# Substitutions in a nanobody against a Facklamia ribonucleotide reduction protein

The target is a Facklamia protein involved in ribonucleotide reduction, or possibly one domain of it. The binder is a 123-residue nanobody, numbered sequentially rather than by an antibody scheme.

Target sequence: MLAIVFISLTGQTRRFVEKLSADQQLEIDDRNCDVTMKQPFLLIVPTYQEIVRELVDDFLAVEGNLEKCRGIVGAGNLNFAQLFCFTAKDISRDYRIPLIHQIEFQGNETDVSYIKEVMRNG

Starting nanobody: QVQLQESGGGLVQAGGSLRLSCTASGRTLSSYRMGWFRQAPGKEREFVATVVGRRGHTDYADSVKGRFTISRDNAKNTVYLQMNSLKPEDTAVYYCAAGSPRELRTVEEAAYWGQGTQVTVSS

Here is the predicted structure of the unmutated complex.
Amino acid sequence: MLAIVFISLTGQTRRFVEKLSADQQLEIDDRNCDVTMKQPFLLIVPTYQEIVRELVDDFLAVEGNLEKCRGIVGAGNLNFAQLFCFTAKDISRDYRIPLIHQIEFQGNETDVSYIKEVMRNG
Amino acid sequence: QVQLQESGGGLVQAGGSLRLSCTASGRTLSSYRMGWFRQAPGKEREFVATVVGRRGHTDYADSVKGRFTISRDNAKNTVYLQMNSLKPEDTAVYYCAAGSPRELRTVEEAAYWGQGTQVTVSS
Repeated sequence: MLAIVFISLTGQTRRFVEKLSADQQLEIDDRNCDVTMKQPFLLIVPTYQEIVRELVDDFLAVEGNLEKCRGIVGAGNLNFAQLFCFTAKDISRDYRIPLIHQIEFQGNETDVSYIKEVMRNG
Repeated sequence: QVQLQESGGGLVQAGGSLRLSCTASGRTLSSYRMGWFRQAPGKEREFVATVVGRRGHTDYADSVKGRFTISRDNAKNTVYLQMNSLKPEDTAVYYCAAGSPRELRTVEEAAYWGQGTQVTVSS
């Protein structure tokens, strides 16, 4: 079962992650982005602030973490059109990590069911 | 669309120090892995040091570990290489490079290069 690593700026991403009821989860910020992961994980990130990308770059640079990151989930706002979830898209492109799903705000029940399935199968 | 400009090279005696700078224009360096490579006359261009992330996660070639320090100042869009305890074997053209945050240890992994700055270490 995959762990969940996430960033939350306004609380919406945290609310999505709470719905997943993951056995192992880590919210990263400036104080703990250097933690070494012991198991494979999904990375769930919001959009629209530079701190998000900065935290991810620091976290994935920790030895072992990049190879354990099995996918990225983006959280965004569809009103941004082609910029929807751009932070997750940029991370996926630059690190060659699969972008497995995109959610709006705190997600819906379909989003939760899909990510729970990915967590079990990963 | 990223242009890299090195500076700080020169002539120095063995045991001395130099600080190289690499300033980017066009785009910010914050999401790139930055590095230094060097090429001595008649040799292949070789990896020296790399840095990624705001916290400055670094790696070094074995031949420079403990003597060279790479660092980055994102506010100035600049990367530095502090070179201490220099040896004649460090004589080379030093190149700044930028690439994917995944890895930058080979010439093929670099997406952008500077023009190079000469470092000469005399006995």

The site on the target is largely acidic. Its helices contribute R53, E54, D57, D58, A61, L66, D90, D94 and Y95, and its loops contribute D30, R31, C33, D34, V62 and R96. The nanobody's CDR2 loop lies against the region around target D58, while CDR3 meets target D94 and Y95.

All structures and binding outcomes here are predicted, and none has been measured. Each mutant is made from, and compared with, the best design so far, called the reference. Substitutions always refer to the binder.

## P101F

Binder P101, in CDR3, packs against target D94 and Y95. With phenylalanine in its place, the mutant ranks far worse than the starting design and has no reliable pose. The aromatic ring may be too large for the space that proline fills.

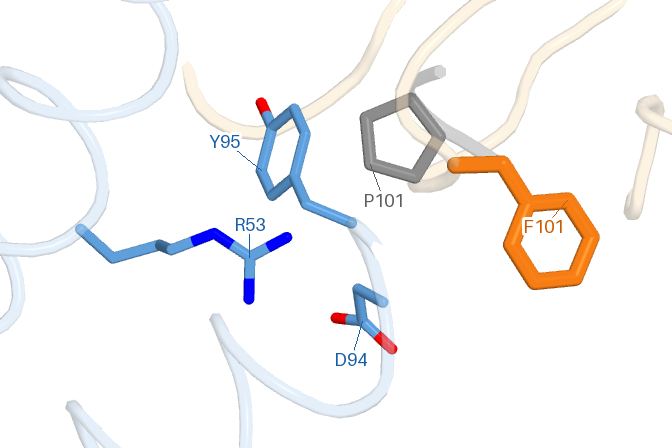
P101F beside target R53, D94 and Y95, with the old side chain gray, the new one orange and target residues blue, as in all close-ups. The close-ups each come from a single predicted structure, whose polar contacts are dashed; a bond that most other predictions lack is treated as absent in the text.

## S31K + R54K

In CDR1, S31 only grazes target R53 and D57. In CDR2, R54 forms salt bridges with target D30, E54 and D58, packs against E54 and hydrogen-bonds to D58 through its backbone. Predicted binding is improved, and this mutant becomes the reference.

K31 packs against target R53 despite their like charges. K54 keeps the backbone hydrogen bond but only the salt bridge to target E54. Nearby, binder R55 now pairs with target D34 and touches C33, so the loop may sit more favorably. Neither substitution can be credited alone.

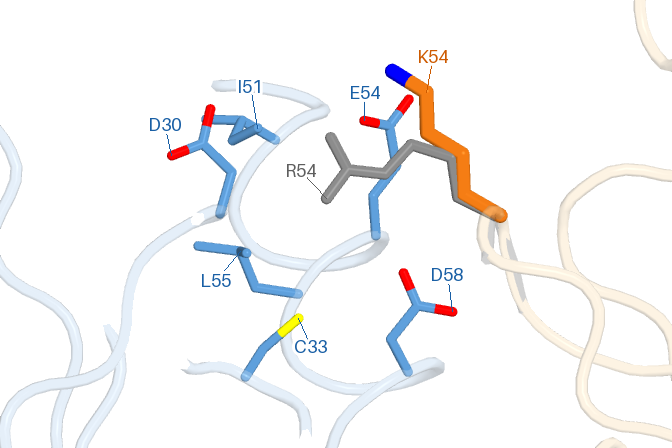
R54K among target D30, C33, I51, E54, L55 and D58.

## P101D

Aspartate replaces the proline resting on target D94 and Y95. Predicted binding is greatly reduced, and the complex cannot be placed with confidence. A carboxylate probably repels target D94 while giving up proline's nonpolar contact.

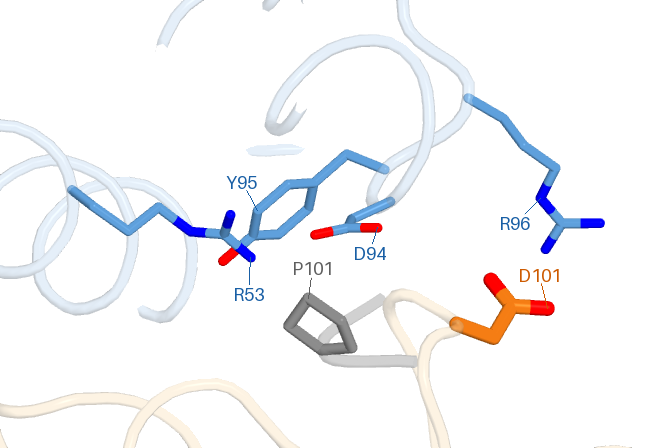
P101D overlaid on the reference pose, near target R53, D94, Y95 and R96.

## R55E

Binder R55, in CDR2, forms a salt bridge with target D34, hydrogen-bonds to the backbone of D30 and packs against C33 and D58. Its own backbone also bonds to target D58. Reversing the charge gives a mutant that ranks far worse, with no dependable pose. Glutamate cannot donate arginine's side-chain hydrogen bonds and would likely be repelled by the surrounding aspartates.

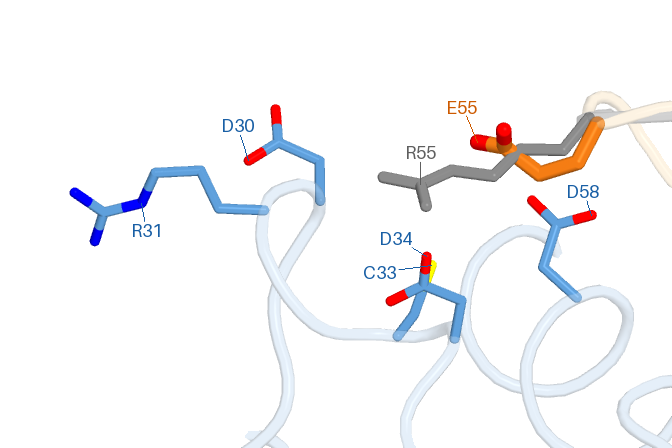
R55E overlaid on the reference pose, near target D30, R31, C33, D34 and D58.

## G53F

G53, in CDR2, makes only faint contact with target D57 and D58. Phenylalanine here sharply reduces predicted binding and leaves the pose uncertain. A glycine with little contact need not mark free space: it may let the loop approach the helix closely, or adopt a backbone shape that other residues resist.

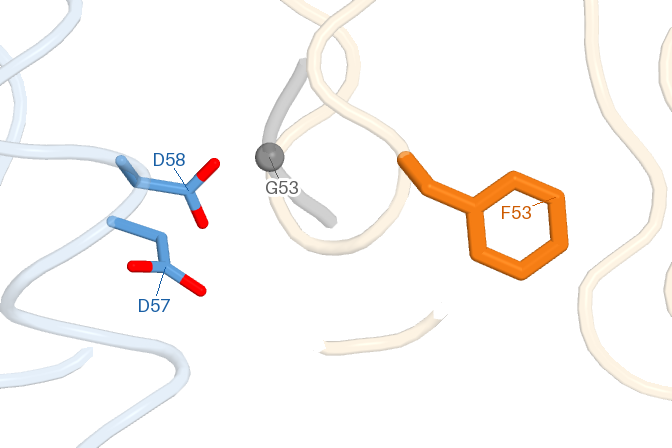
G53F overlaid on the reference pose, beside target D57 and D58.

## K54W

Binder K54 has a salt bridge to target E54 and a backbone hydrogen bond to D58. The tryptophan mutant ranks worse. W54 keeps the backbone bond and packs against target E54, but the salt bridge is gone, as is the one between binder R55 and target D34. Packing apparently does not make up for the two lost charge pairs.

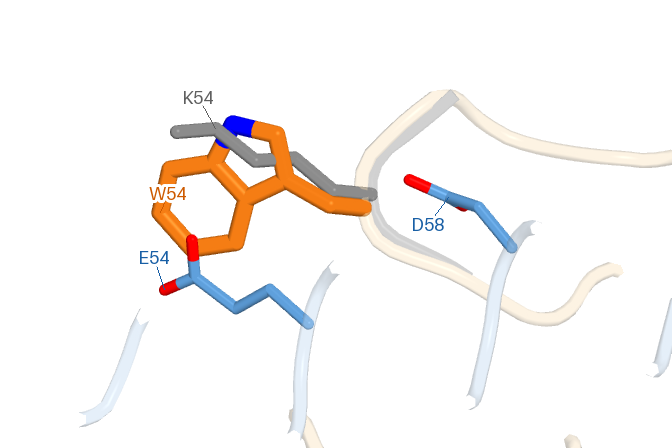
K54W beside target E54 and D58.

## H57L

H57, in CDR2, hydrogen-bonds to the backbone of target D58 and packs against D58 and A61. With leucine, predicted binding is much reduced. L57 retains only the contact with target A61. Its side chain cannot form hydrogen bonds, which suggests that histidine's polar contact matters.

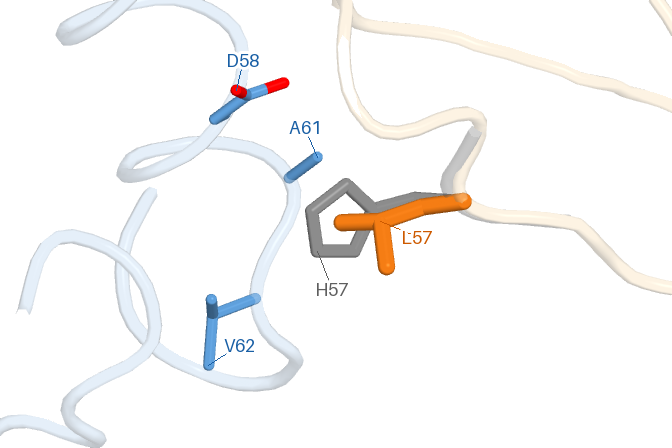
H57L beside target D58, A61 and V62.

## R55N

Asparagine replaces the arginine that links target D30, C33, D34 and D58. This mutant ranks far worse and has no trustworthy pose. Since a neutral residue fares poorly here, as glutamate does, repulsion cannot be the whole explanation. The position probably needs arginine's reach, its positive charge or both.

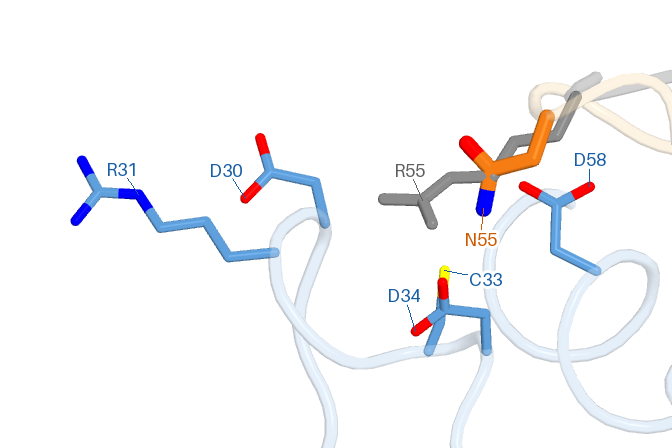
R55N near target D30, R31, C33, D34 and D58.

## K31D + H57A

Binder K31 lies against target R53, while H57 hydrogen-bonds to target D58 and packs against D58 and A61. Changing both greatly reduces predicted binding, and no clear pose emerges. Alanine removes the same hydrogen-bonding group as H57L, and D31 brings negative charge toward target D57 and D90. Either could be responsible.

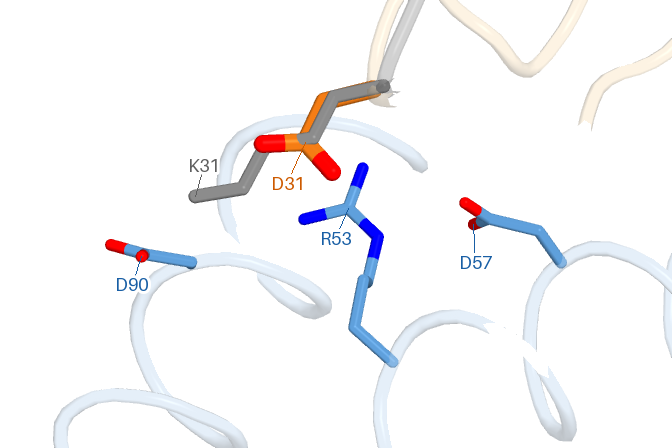
K31D overlaid on the reference pose, near target R53, D57 and D90.

## S30L + K31R

These CDR1 neighbors meet the same target helix, with S30 brushing D57 and K31 packing against R53. Predicted binding is essentially unchanged, so the reference stays. L30 packs against target E54, while R31 keeps the like-charge contact with R53 and adds a salt bridge to D90. The added contacts bring no net benefit, for reasons the structure does not reveal.

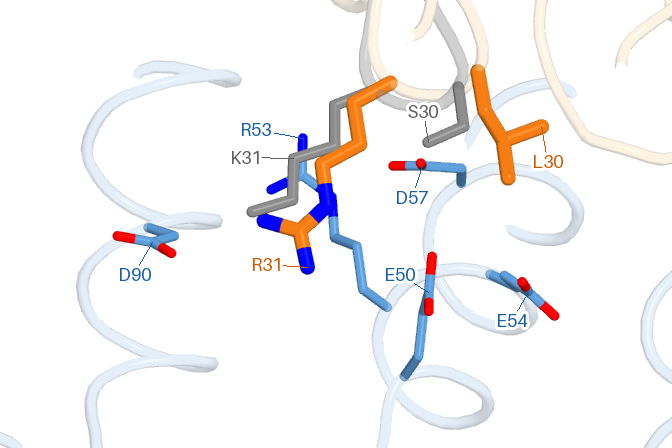
S30L + K31R near target E50, R53, E54, D57 and D90.

## R102L

R102, in CDR3, packs against target L66 and Y95 and hydrogen-bonds to the Y95 backbone, but sits near the like charge of target R96. The leucine mutant ranks far worse. L102 packs against target Y95 and R96 and loses both the hydrogen bond and the L66 contact. Those losses may outweigh any relief from repulsion.

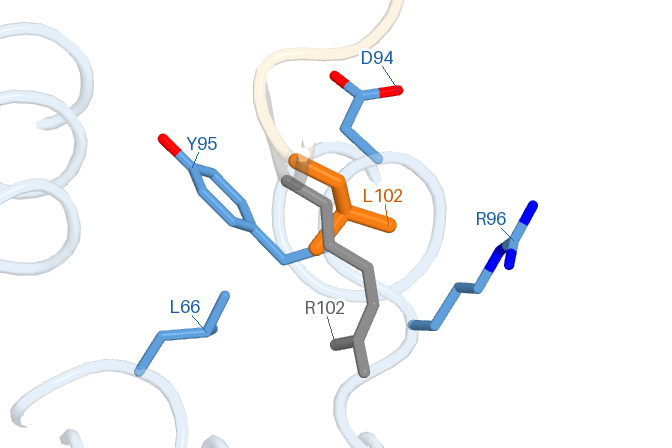
R102L among target L66, D94, Y95 and R96.

## R102S

Serine replaces the same arginine, which lies on target L66 and Y95. Predicted binding is reduced. S102 scarcely reaches either residue, so lost packing is a plausible cause. The contacts do not explain why serine costs less than leucine.

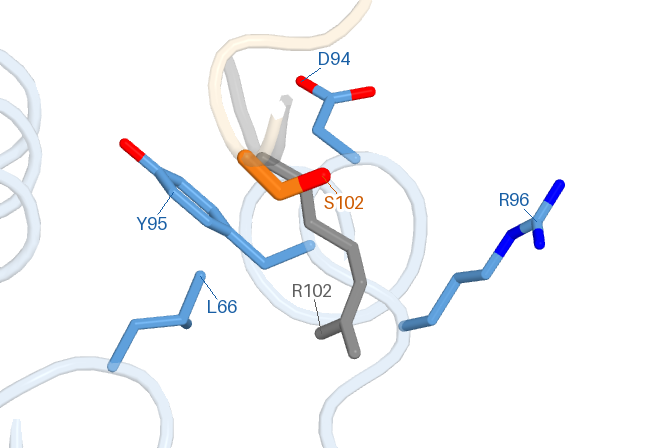
R102S among target L66, D94, Y95 and R96.

## S30K + G53F

Binder S30 lightly touches target D57, and G53 lightly touches D57 and D58. The double mutant ranks far worse, without a reliable pose. G53F alone has the same result, so this shows only that K30 does not rescue it.

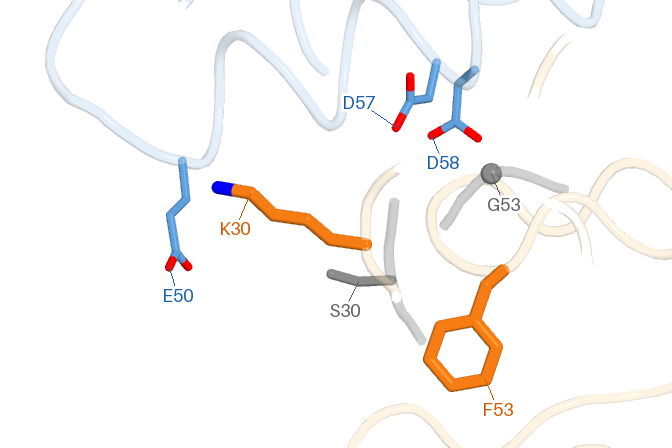
S30K + G53F overlaid on the reference pose, near target E50, D57 and D58.

## S30K + S100K

S30 sits at the edge of target D57, and S100, in CDR3, hydrogen-bonds to the backbone of target D94. With lysine at both positions, predicted binding is reduced.

K30 packs against target E50 and forms a salt bridge with E54. K100 pairs with target D94, but gives up serine's hydrogen bond and approaches the positive R93. These costs may outweigh the new salt bridges, although the two substitutions cannot be separated.

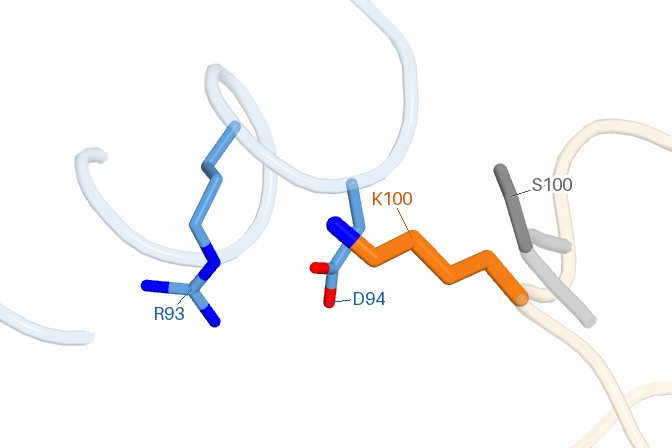
S100K beside target R93 and D94.

## P101I

Isoleucine takes over from the proline that packs against target D94 and Y95. The mutant ranks about level with the reference and is not carried forward. I101 keeps both contacts, although binder K31 no longer packs against target R53 and S100 loses its hydrogen bond. Set beside P101F and P101D, this suggests a need for a nonpolar side chain of modest size rather than for proline itself.

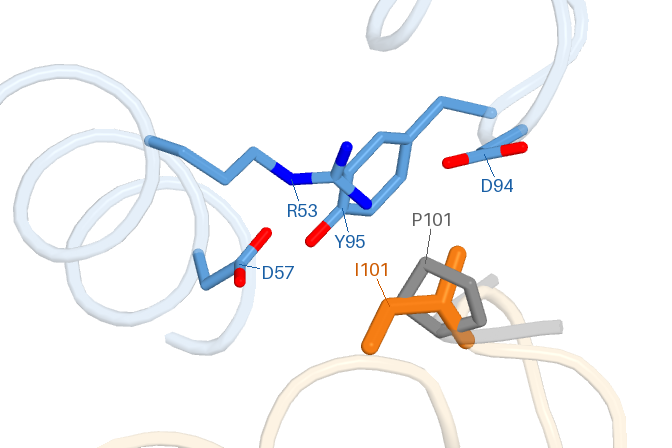
P101I near target R53, D57, D94 and Y95.

## R102I

Isoleucine replaces the arginine that packs against target L66 and Y95, bonds to the Y95 backbone and lies near R96. This mutant ranks better and becomes the reference.

I102 packs against all three target residues without the like-charge pairing, so arginine's hydrogen bond is evidently dispensable. Leucine is equally nonpolar but misses target L66, which suggests that shape decides the result. Isoleucine branches closer to the backbone and may fit this patch more closely.

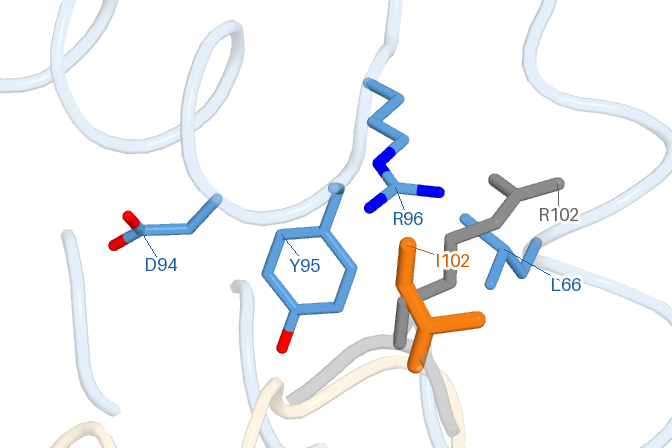
R102I among target L66, D94, Y95 and R96.

## K54N + P101S

Binder K54 packs and forms a salt bridge with target E54, and its backbone bonds to D58. P101 rests on target D94 and Y95. Predicted binding is far poorer with both replaced, and the pose is unresolved. Losing the charge at 54 or the nonpolar contact at 101 would each fit earlier results, but their shares are unknown.

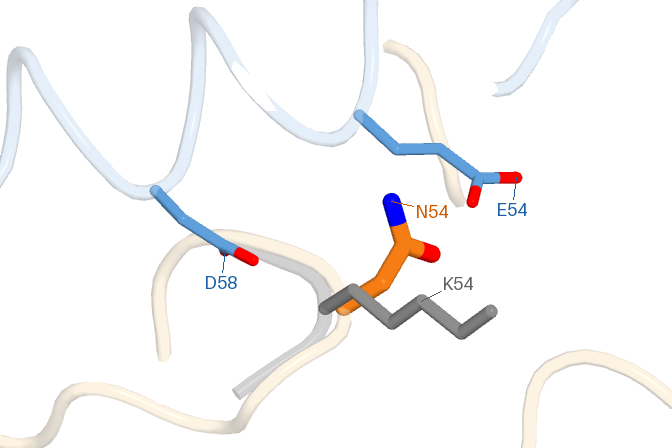
K54N beside target E54 and D58.

## H57R

Binder H57 hydrogen-bonds to the target backbone at D58 and packs against D58 and A61. The arginine mutant ranks worse. R57 bonds instead to the backbone of target A61 and packs against A61 and V62. Like leucine, it loses contact with D58, though its substitute hydrogen bond may explain the smaller penalty.

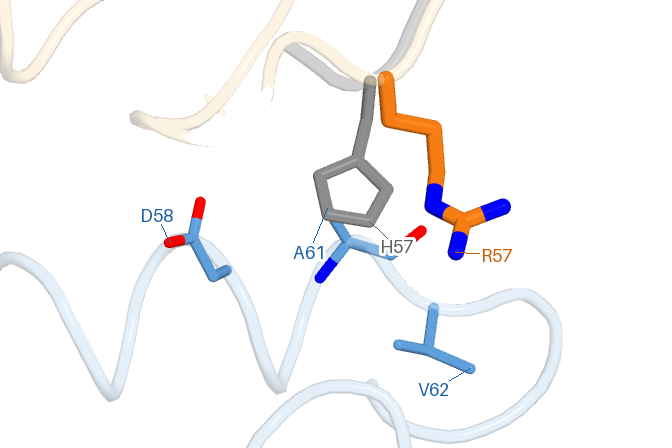
H57R beside target D58, A61 and V62.

## The final design

The best design carries S31K + R54K + R102I. It ranks far better than the starting nanobody, and its interface is predicted with confidence. In this model, K31 also forms a salt bridge with target D90.

Final sequence: QVQLQESGGGLVQAGGSLRLSCTASGRTLSKYRMGWFRQAPGKEREFVATVVGKRGHTDYADSVKGRFTISRDNAKNTVYLQMNSLKPEDTAVYYCAAGSPIELRTVEEAAYWGQGTQVTVSS

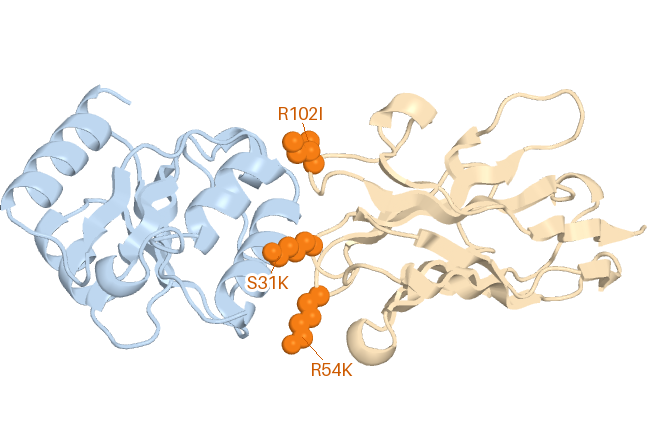
The final complex, with the target pale blue, the binder pale orange and the side chains that differ from the start shown as orange spheres.

## What the target favors

At the acidic patch around target D30, D34, E54 and D58, the predictions favor a CDR2 with a positive residue at 54, arginine at 55 and histidine at 57. Glycine at 53 is best retained, although phenylalanine is the only alternative tried.

Around target L66, D94, Y95 and R96, they favor compact nonpolar residues in CDR3: proline or isoleucine at 101, and isoleucine at 102. Serine at 100 supplies a hydrogen bond to the target backbone. In CDR1, lysine or arginine at 31 can reach target D90, though neither is tested in isolation.

The predictions disfavor acidic residues at binder positions 55 and 101, a short polar residue at 55, large rings at 53, 54 and 101, leucine or arginine at 57, and leucine or serine at 102. Extra salt bridges do not guarantee better predicted binding, even on this acidic surface, and side chains as similar as leucine and isoleucine can give opposite results.